Designing a minibinder against an HxlR family regulator

An arginine, long and positively charged, stood on a helix at one edge of the chosen site, beside a stretch of largely nonpolar surface. It belonged to the target, a DNA-binding HxlR family transcriptional regulator from Pseudomonadota. The binder was a helical protein of 67 residues. All structures and outcomes described here were computed by a model, and none was measured.

Target sequence: MPTNSHSVLHCQGEHDHAAQTSCSLGKVIDRLADKWAIMAIAQLSDGSLRFNELMRRLPGVSHRMLTLTVRALERDGIVLRTASHSGPAKVDYTLTELGISLLGPLGHLARWADARQDDIVAARASYDQAETARKETQARQHRL

Starting binder sequence: SEREREAERLHREAVRRAREEFGEEGAEILRRIWANPRVRRYLIAEGLEGLPERLLDMARLVLAFRQ

Predicted structure:
Amino acid sequence: MPTNSHSVLHCQGEHDHAAQTSCSLGKVIDRLADKWAIMAIAQLSDGSLRFNELMRRLPGVSHRMLTLTVRALERDGIVLRTASHSGPAKVDYTLTELGISLLGPLGHLARWADARQDDIVAARASYDQAETARKETQARQHRL
Amino acid sequence: SEREREAERLHREAVRRAREEFGEEGAEILRRIWANPRVRRYLIAEGLEGLPERLLDMARLVLAFRQ
């Protein structure tokens, strides 16, 4: 050891080999920074869905945004797109083994968020209160 | 198999706990997830230790993004 958790958090420089960036954590962060990607993975956990079925489970997503999201997930090997048996113009999206393996880590993150929700709410309220006071002070100063 | 029977028992426990914590929607989510044979096989292969907790985490994840 330390050949477990330290290894997965270690980001080699972009020139560690063949002048290529090699950072597994960085690649995961790139994908998970897209909230629609995380939400799509979650909604596919119970089986395959057609595009429009997936879109209905993601309130607020546009057709264009979901198209980009599922193509990125397919490119990363997280989602598989297959022709539906109900017709060649209809496709199903499902999680690959790699996609399924993300449900655990994402579920852990959801547990953290649920457990710390009050802390986050309190911090936001404190920030907003301080920001309002700062703006009122600036407004008073400019009136003069 | 014995492993599969134990997994079914642990899944039923998780469904019961999800109903208590998240209501019937949570219970239904876990029933649908378990019906997915790819996810079920993955979860069993990963190991039965802590399986109900992992299932509850998955229900929590799904619920977090529905509203």

That arginine was the target's Arg111, and the binder's fourth helix lay against it and the nonpolar surface. The binder's third helix met the target around Ile100, while its second helix and the following loop met Ser45 and Asp46. Each variant was made from the working design, the best so far, and compared with it.

The first variant put lysine in place of the binder's Arg66, which sat on the fourth helix near the like charge of the target's Arg57. Once this replacement was made, the binder was predicted to grip about as tightly as before. The lysine made no steady contact, and the binder's Ile33 lost touch with the target's Asp46. The nearby like charge had apparently cost little, and the arginine stayed.

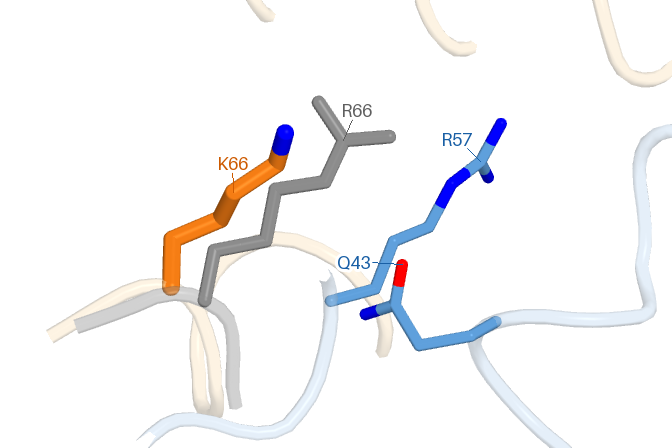
Lysine (orange) in place of the binder's Arg66 (gray), with the target's Gln43 and Arg57 in blue. Dashes in these pictures mark polar contacts in a single prediction; some don't hold up in repeat predictions, and the text doesn't count them.

Methionine was tried in place of the binder's Arg38, a third-helix residue that hydrogen-bonded to the backbone of the target's Leu95. This left the predicted hold as it was. The methionine rested against the target's Thr96 and Ile100, perhaps making up for the lost bond with nonpolar contact. It was not kept.

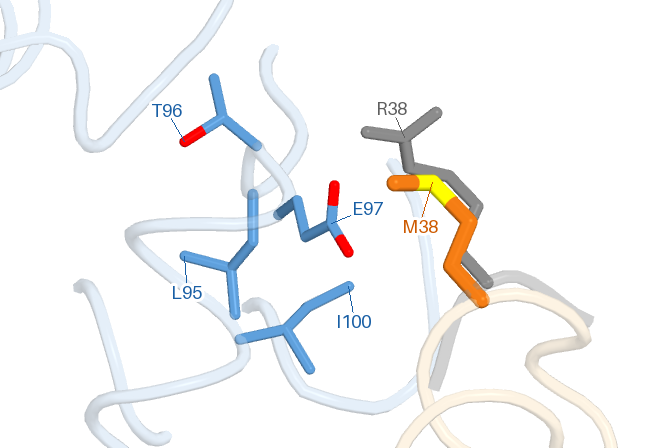
Methionine in place of the binder's Arg38, with the target's Leu95, Thr96 and Ile100.

Histidine was examined in place of the binder's Asp57, which lay on the fourth helix against the target's Gly107 and formed a salt bridge with Arg111. Predicted binding was diminished. The model could not place this binder reliably, so any reason was a guess, but a ring may have fitted poorly so near the target's helix.

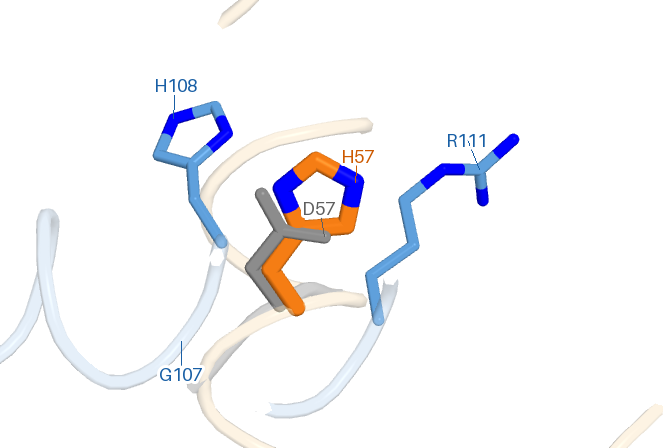
Histidine in place of the binder's Asp57, with the target's Gly107, His108 and Arg111.

Given serine in place of the same bridging Asp57, the model expected weaker binding. Again it found no dependable arrangement of the two proteins. Serine may have been too short to supply the contacts that aspartate made.

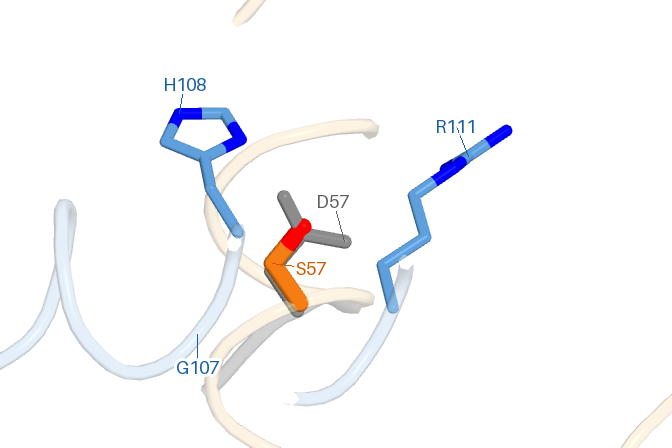
Serine in place of the binder's Asp57, with the target's Gly107, His108 and Arg111.

Carrying glutamate in place of Asp57, the binder kept a negative charge for the target's Arg111 but gained one carbon of reach. Its predicted binding was greatly impaired, and its position on the target was uncertain. Charge alone was evidently not enough, and exact placement probably mattered. Aspartate remained.

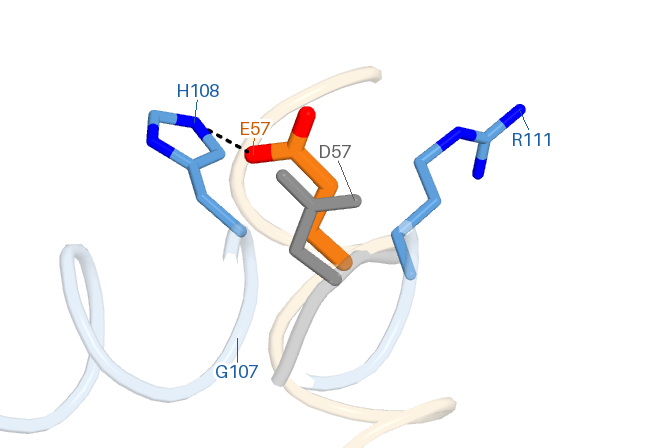
Glutamate in place of the binder's Asp57, with the target's Gly107, His108 and Arg111.

Lysine then went in place of the binder's Arg38, the partner of the target's Leu95 backbone. The lysine form was predicted to grip just as tightly. It only grazed the target's Thr94, Leu95 and Ile100, suggesting that the hydrogen bond contributed little. The working design did not change.

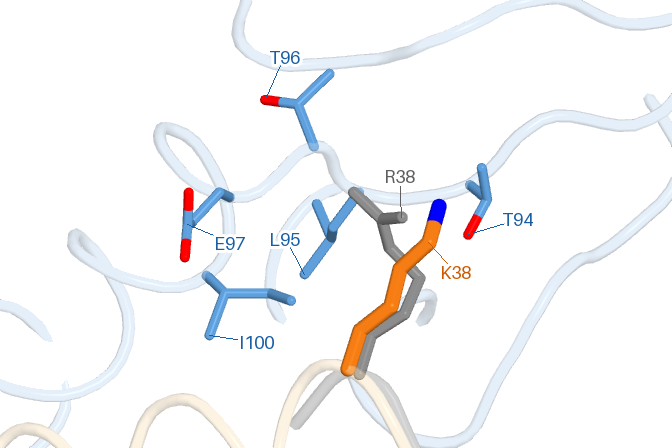
Lysine in place of the binder's Arg38, with the target's Thr94, Leu95 and Ile100.

The next variant had leucine in place of the binder's Phe22, a first-helix residue with no steady target contact. Once this was done, the binder was expected to grip more tightly. The leucine made no steady contact either, but the binder's Val62 now met the target's Ala42, while its Ile33 drew away from Ser45 and Asp46. A small shift among the binder's helices may have been responsible. This became the working design.

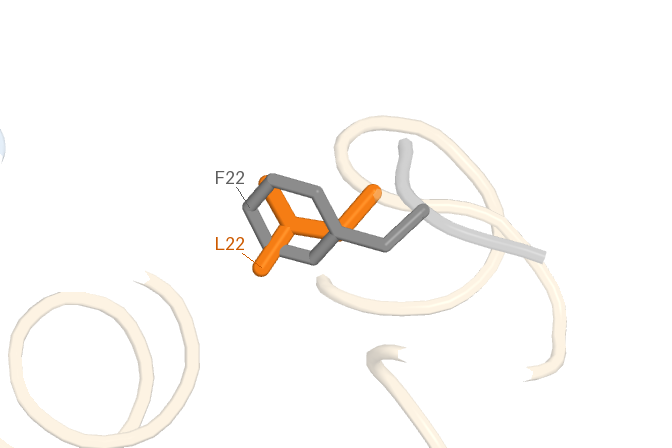
Leucine in place of the binder's Phe22, with no target residue near enough to draw.

Two fourth-helix replacements came together: tyrosine in place of Asp57, which bridged to the target's Arg111, and alanine in place of Leu61, which touched the target's Ala42 and Leu106. They left the predicted hold far looser, with no trustworthy placement. Crowding by tyrosine, a gap left by alanine, or both could have been the cause. Neither was kept.

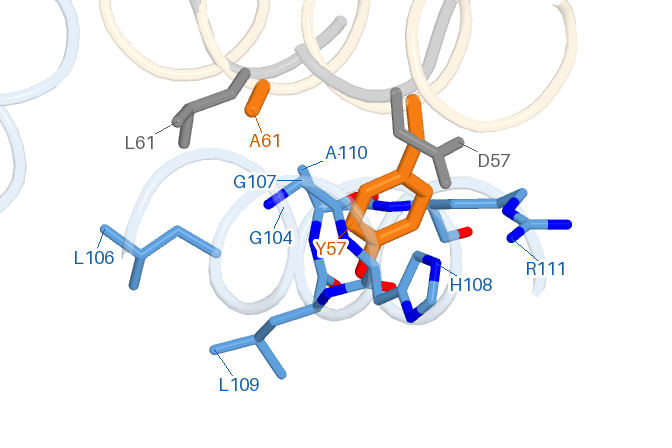
Tyrosine and alanine in place of the binder's Asp57 and Leu61, laid onto the earlier design's pose, with the target's Leu106, Gly107 and Arg111.

Asparagine was examined in place of the binder's Leu43, a third-helix residue without steady target contact. Predicted binding was enhanced. The asparagine also stayed clear of the target. Elsewhere, the binder's Leu61 reached the target's Leu103, its Arg38 lost the backbone bond, and its Asp57 kept the salt bridge but no longer pressed against Arg111. These shifts did not clearly explain the gain. Asn43 was carried forward.

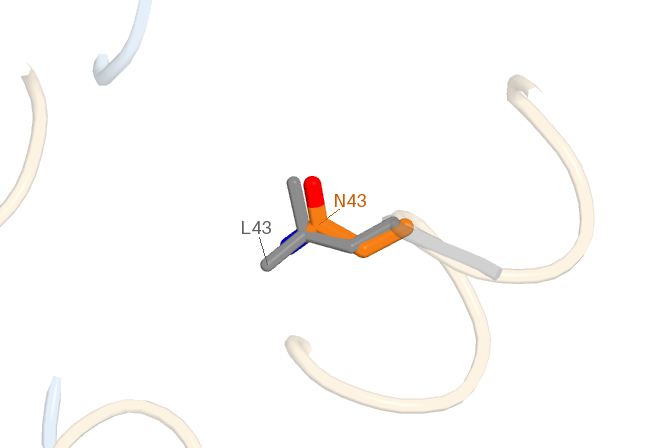
Asparagine in place of the binder's Leu43, with no target residue near enough to draw.

The following variant put phenylalanine in place of Leu61 and methionine in place of Phe65 on the binder's fourth helix. The leucine had touched the target's Ala42, Leu103 and Leu106, and the old phenylalanine its Ile38 and Met39. Given this pair, the model expected improved binding. Phe61 kept the leucine's partners and added the target's Ile38 and Ile41, while Met65 touched Ile38, Met39 and Ala42. A large ring beside a flexible chain probably filled this nonpolar patch more completely, though neither could be credited alone. Both entered the working design.

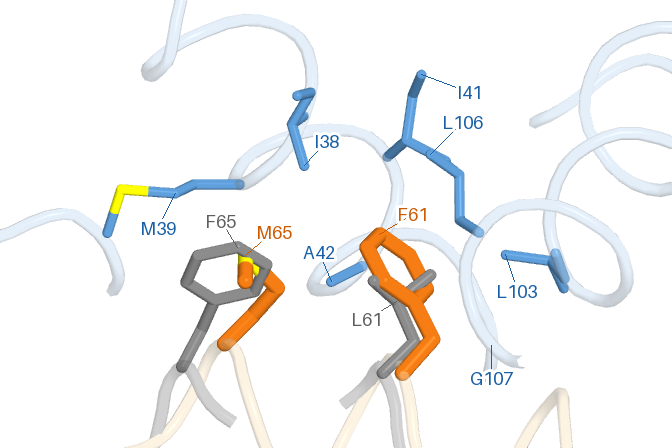
Phenylalanine and methionine in place of the binder's Leu61 and Phe65, with the target's Ile38, Met39, Ile41, Ala42, Leu103 and Leu106.

Glutamine was tried in place of the binder's Asp57, which now touched the target's Gly104 and Gly107 and still bridged to Arg111. Carrying it, the binder was unchanged in predicted binding. Glutamine kept both glycine contacts and added the target's His108, while the binder's Glu53 took up a salt bridge with Arg111. That substitute may have covered the loss, so the aspartate's charge was not essential in this design. Asp57 nonetheless stayed.

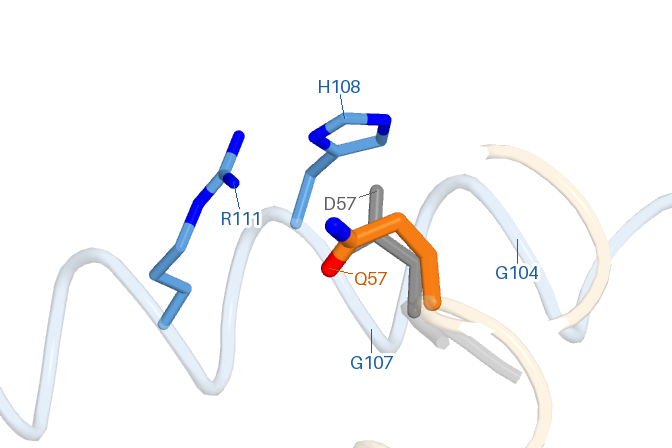
Glutamine in place of the binder's Asp57, with the target's Gly104, Gly107, His108 and Arg111.

Valine went in place of the binder's Ile33, on the second helix, which only brushed the target's Ser45 and Asp46. The valine form was expected to grip just as tightly. It settled against Ser45, but this marginal position seemed to count for little, and isoleucine was retained.

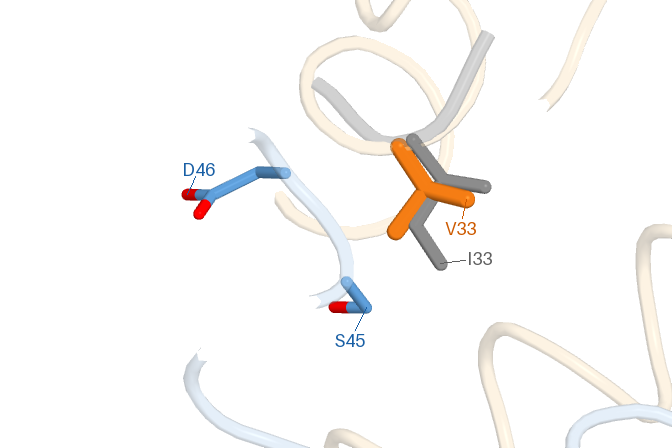
Valine in place of the binder's Ile33, with the target's Ser45 and Asp46.

Isoleucine was put in place of the binder's Asn36, a loop residue that hydrogen-bonded to the backbone of the target's Ser45 and touched Asp46. Once this replacement was made, the predicted grip was looser. Isoleucine still touched Asp46, but its side chain could not form the bond, whose loss was the likely cause. The binder's Arg60 and Val62 also lost contacts, although its Arg38 regained the bond to the target's Leu95. Asn36 stayed.

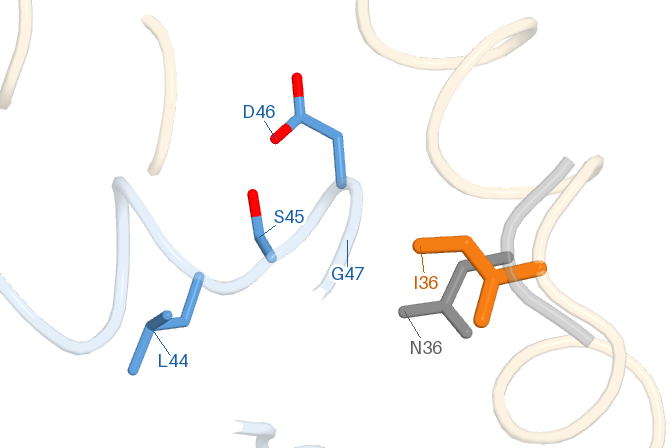
Isoleucine in place of the binder's Asn36, with the target's Ser45 and Asp46.

Lysine was tried again in place of the binder's Arg38, which by now leaned on the target's Thr94 and Ile100. It left the predicted hold as it was. The lysine touched Ile100 and bonded to the Leu95 backbone, another sign that this bond made little difference. It was not adopted.

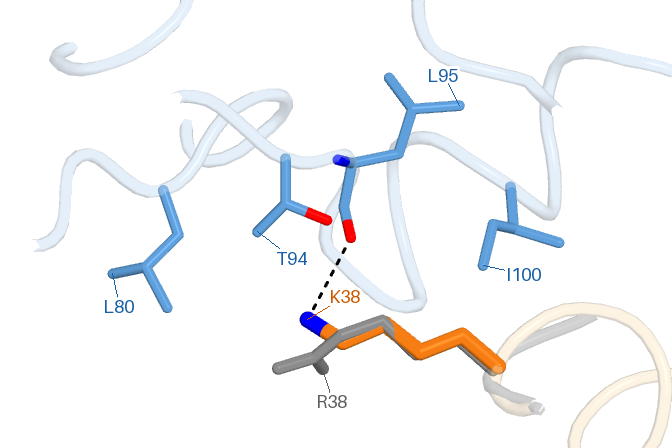
Lysine in place of the binder's Arg38, with the target's Thr94, Leu95 and Ile100.

Alanine was examined in place of the binder's Arg60, which lay on the fourth helix against the target's Ala110 and Arg111, bringing two positive charges together. Predicted binding was enhanced. The alanine still touched Arg111, which now also formed salt bridges with the binder's Glu21 and Glu53. Removing a bulky, repelling neighbor probably freed the target's arginine to pair with these acids. This became the working design.

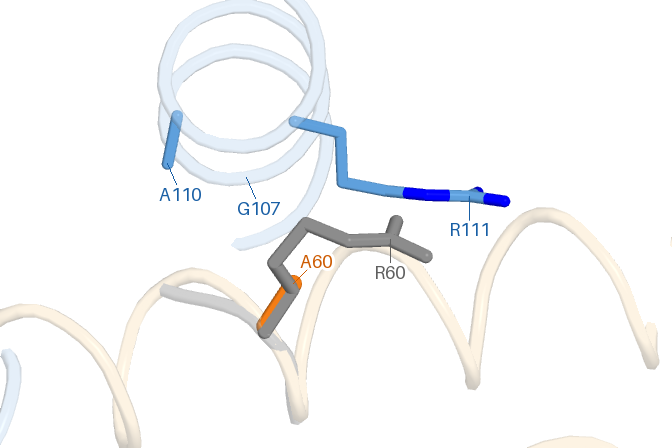
Alanine in place of the binder's Arg60, with the target's Gly107, Ala110 and Arg111.

Glutamine then went in place of both the binder's Arg38, which touched the target's Thr94, and its Asp57, which met Gly104, Gly107 and His108 and bridged to Arg111. Given the two, the model expected diminished binding. Gln38 bonded to the target's Leu95 backbone and touched Ile100, while Gln57 kept the aspartate's contacts except the salt bridge. Gln57 had been tolerated in an earlier design, so the loss could have come from Gln38, the combination or the changed surroundings. Neither was kept.

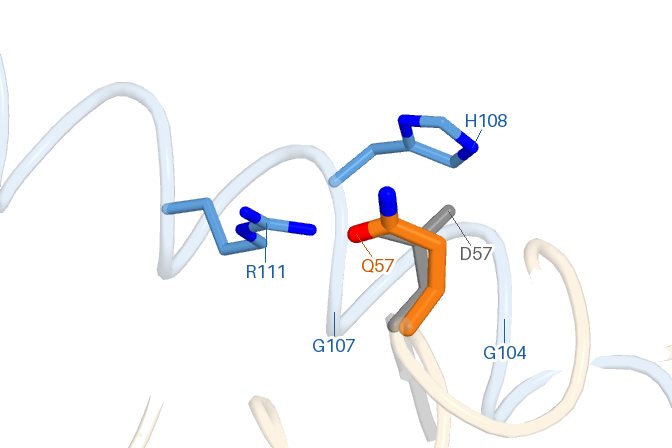
Glutamine in place of the binder's Asp57, with the target's Gly104, Gly107, His108 and Arg111.

Another variant had glutamine in place of the binder's Asn36, which held the target's Ser45 backbone and touched Asp46, and leucine in place of its Met58, which touched the target's Leu103 from the fourth helix. Carrying both, the binder was severely impaired in predicted binding and could not be placed with confidence. The longer amide may have missed the backbone, or the branched leucine may have fitted badly. Both were discarded.

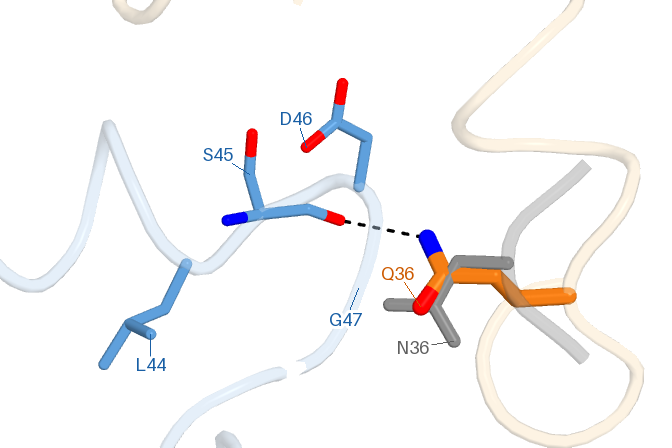
Glutamine in place of the binder's Asn36, with the target's Ser45 and Asp46.

Glutamine in place of Asp57, the partner of the target's Arg111, was also combined with lysine in place of Phe61, which covered the target's Ile38, Ile41, Ala42, Leu103 and Leu106. This form was predicted to grip far less tightly, and no reliable complex emerged. Burying a charge among nonpolar residues was a plausible cause, though lysine was never tried alone. The working design stood.

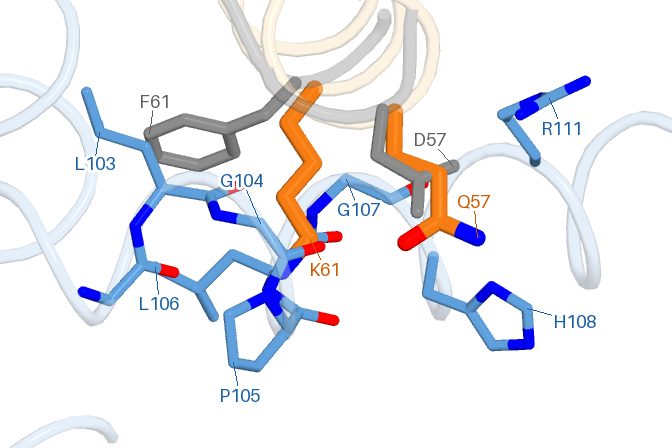
Lysine and glutamine in place of the binder's Phe61 and Asp57, laid onto the earlier design's pose, with the target's Leu103, Leu106, Gly107 and Arg111.

Tyrosine was tried in place of the binder's Arg32, a second-helix residue that formed a salt bridge with the target's Asp46 and lay near the target's Arg57. Once this replacement was made, the expected grip was looser. Tyrosine only skimmed Asp46, suggesting that the salt bridge had been worth more than any relief from the like charge. Arg32 stayed.

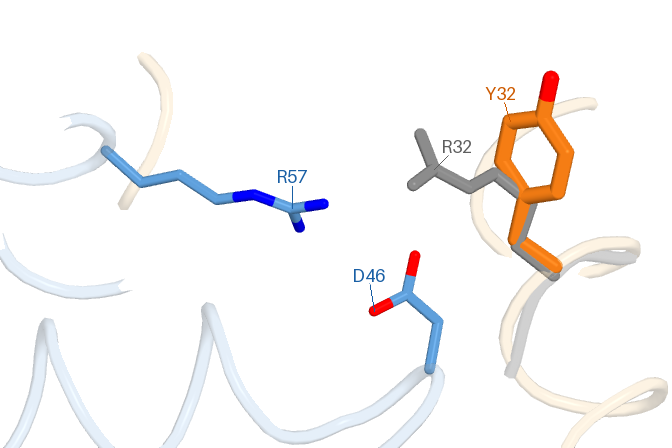
Tyrosine in place of the binder's Arg32, with the target's Asp46 and Arg57.

The best design overall carried Leu22, Asn43, Ala60, Phe61 and Met65. It was predicted to bind far better than the starting design, with a confidently modelled interface.

Final binder sequence: SEREREAERLHREAVRRAREELGEEGAEILRRIWANPRVRRYNIAEGLEGLPERLLDMAAFVLAMRQ

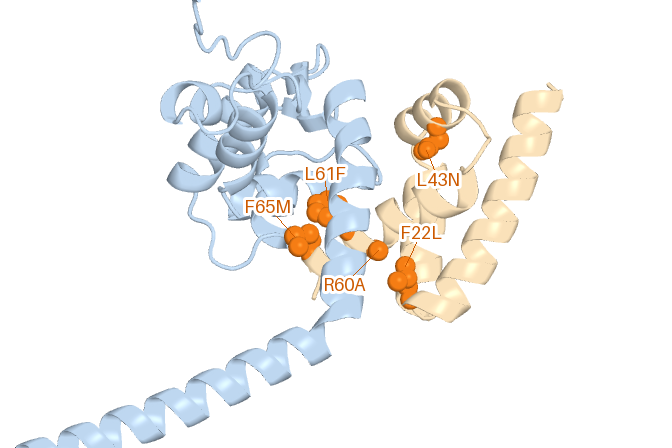
The final complex, with the target pale blue, the binder pale orange and the side chains that differ from the start as orange spheres.

The predictions favored a nonpolar center flanked by polar anchors. At the center, the binder's Phe61 and Met65, supported by Met58 and Val62, covered the target's Ile38, Met39, Ile41, Ala42, Leu103 and Leu106, while the binder's Val39 and Tyr42 lay on the target's Ile100. On one flank, the target's Arg111 was best served by acids at binder positions 21, 53 and 57 and a small, uncharged residue at 60. On the other, the model preferred Arg32 for the target's Asp46 and Asn36 for its Ser45 backbone. Binder positions 33, 38 and 66 tolerated the single replacements tried, and leucine at 22 and asparagine at 43 helped without steady target contact.

The predictions argued against arginine at binder position 60, against giving up either anchor at 32 or 36, and against histidine, serine or glutamate at 57. On the weaker evidence of paired replacements, they also disfavored a tiny or charged side chain at 61.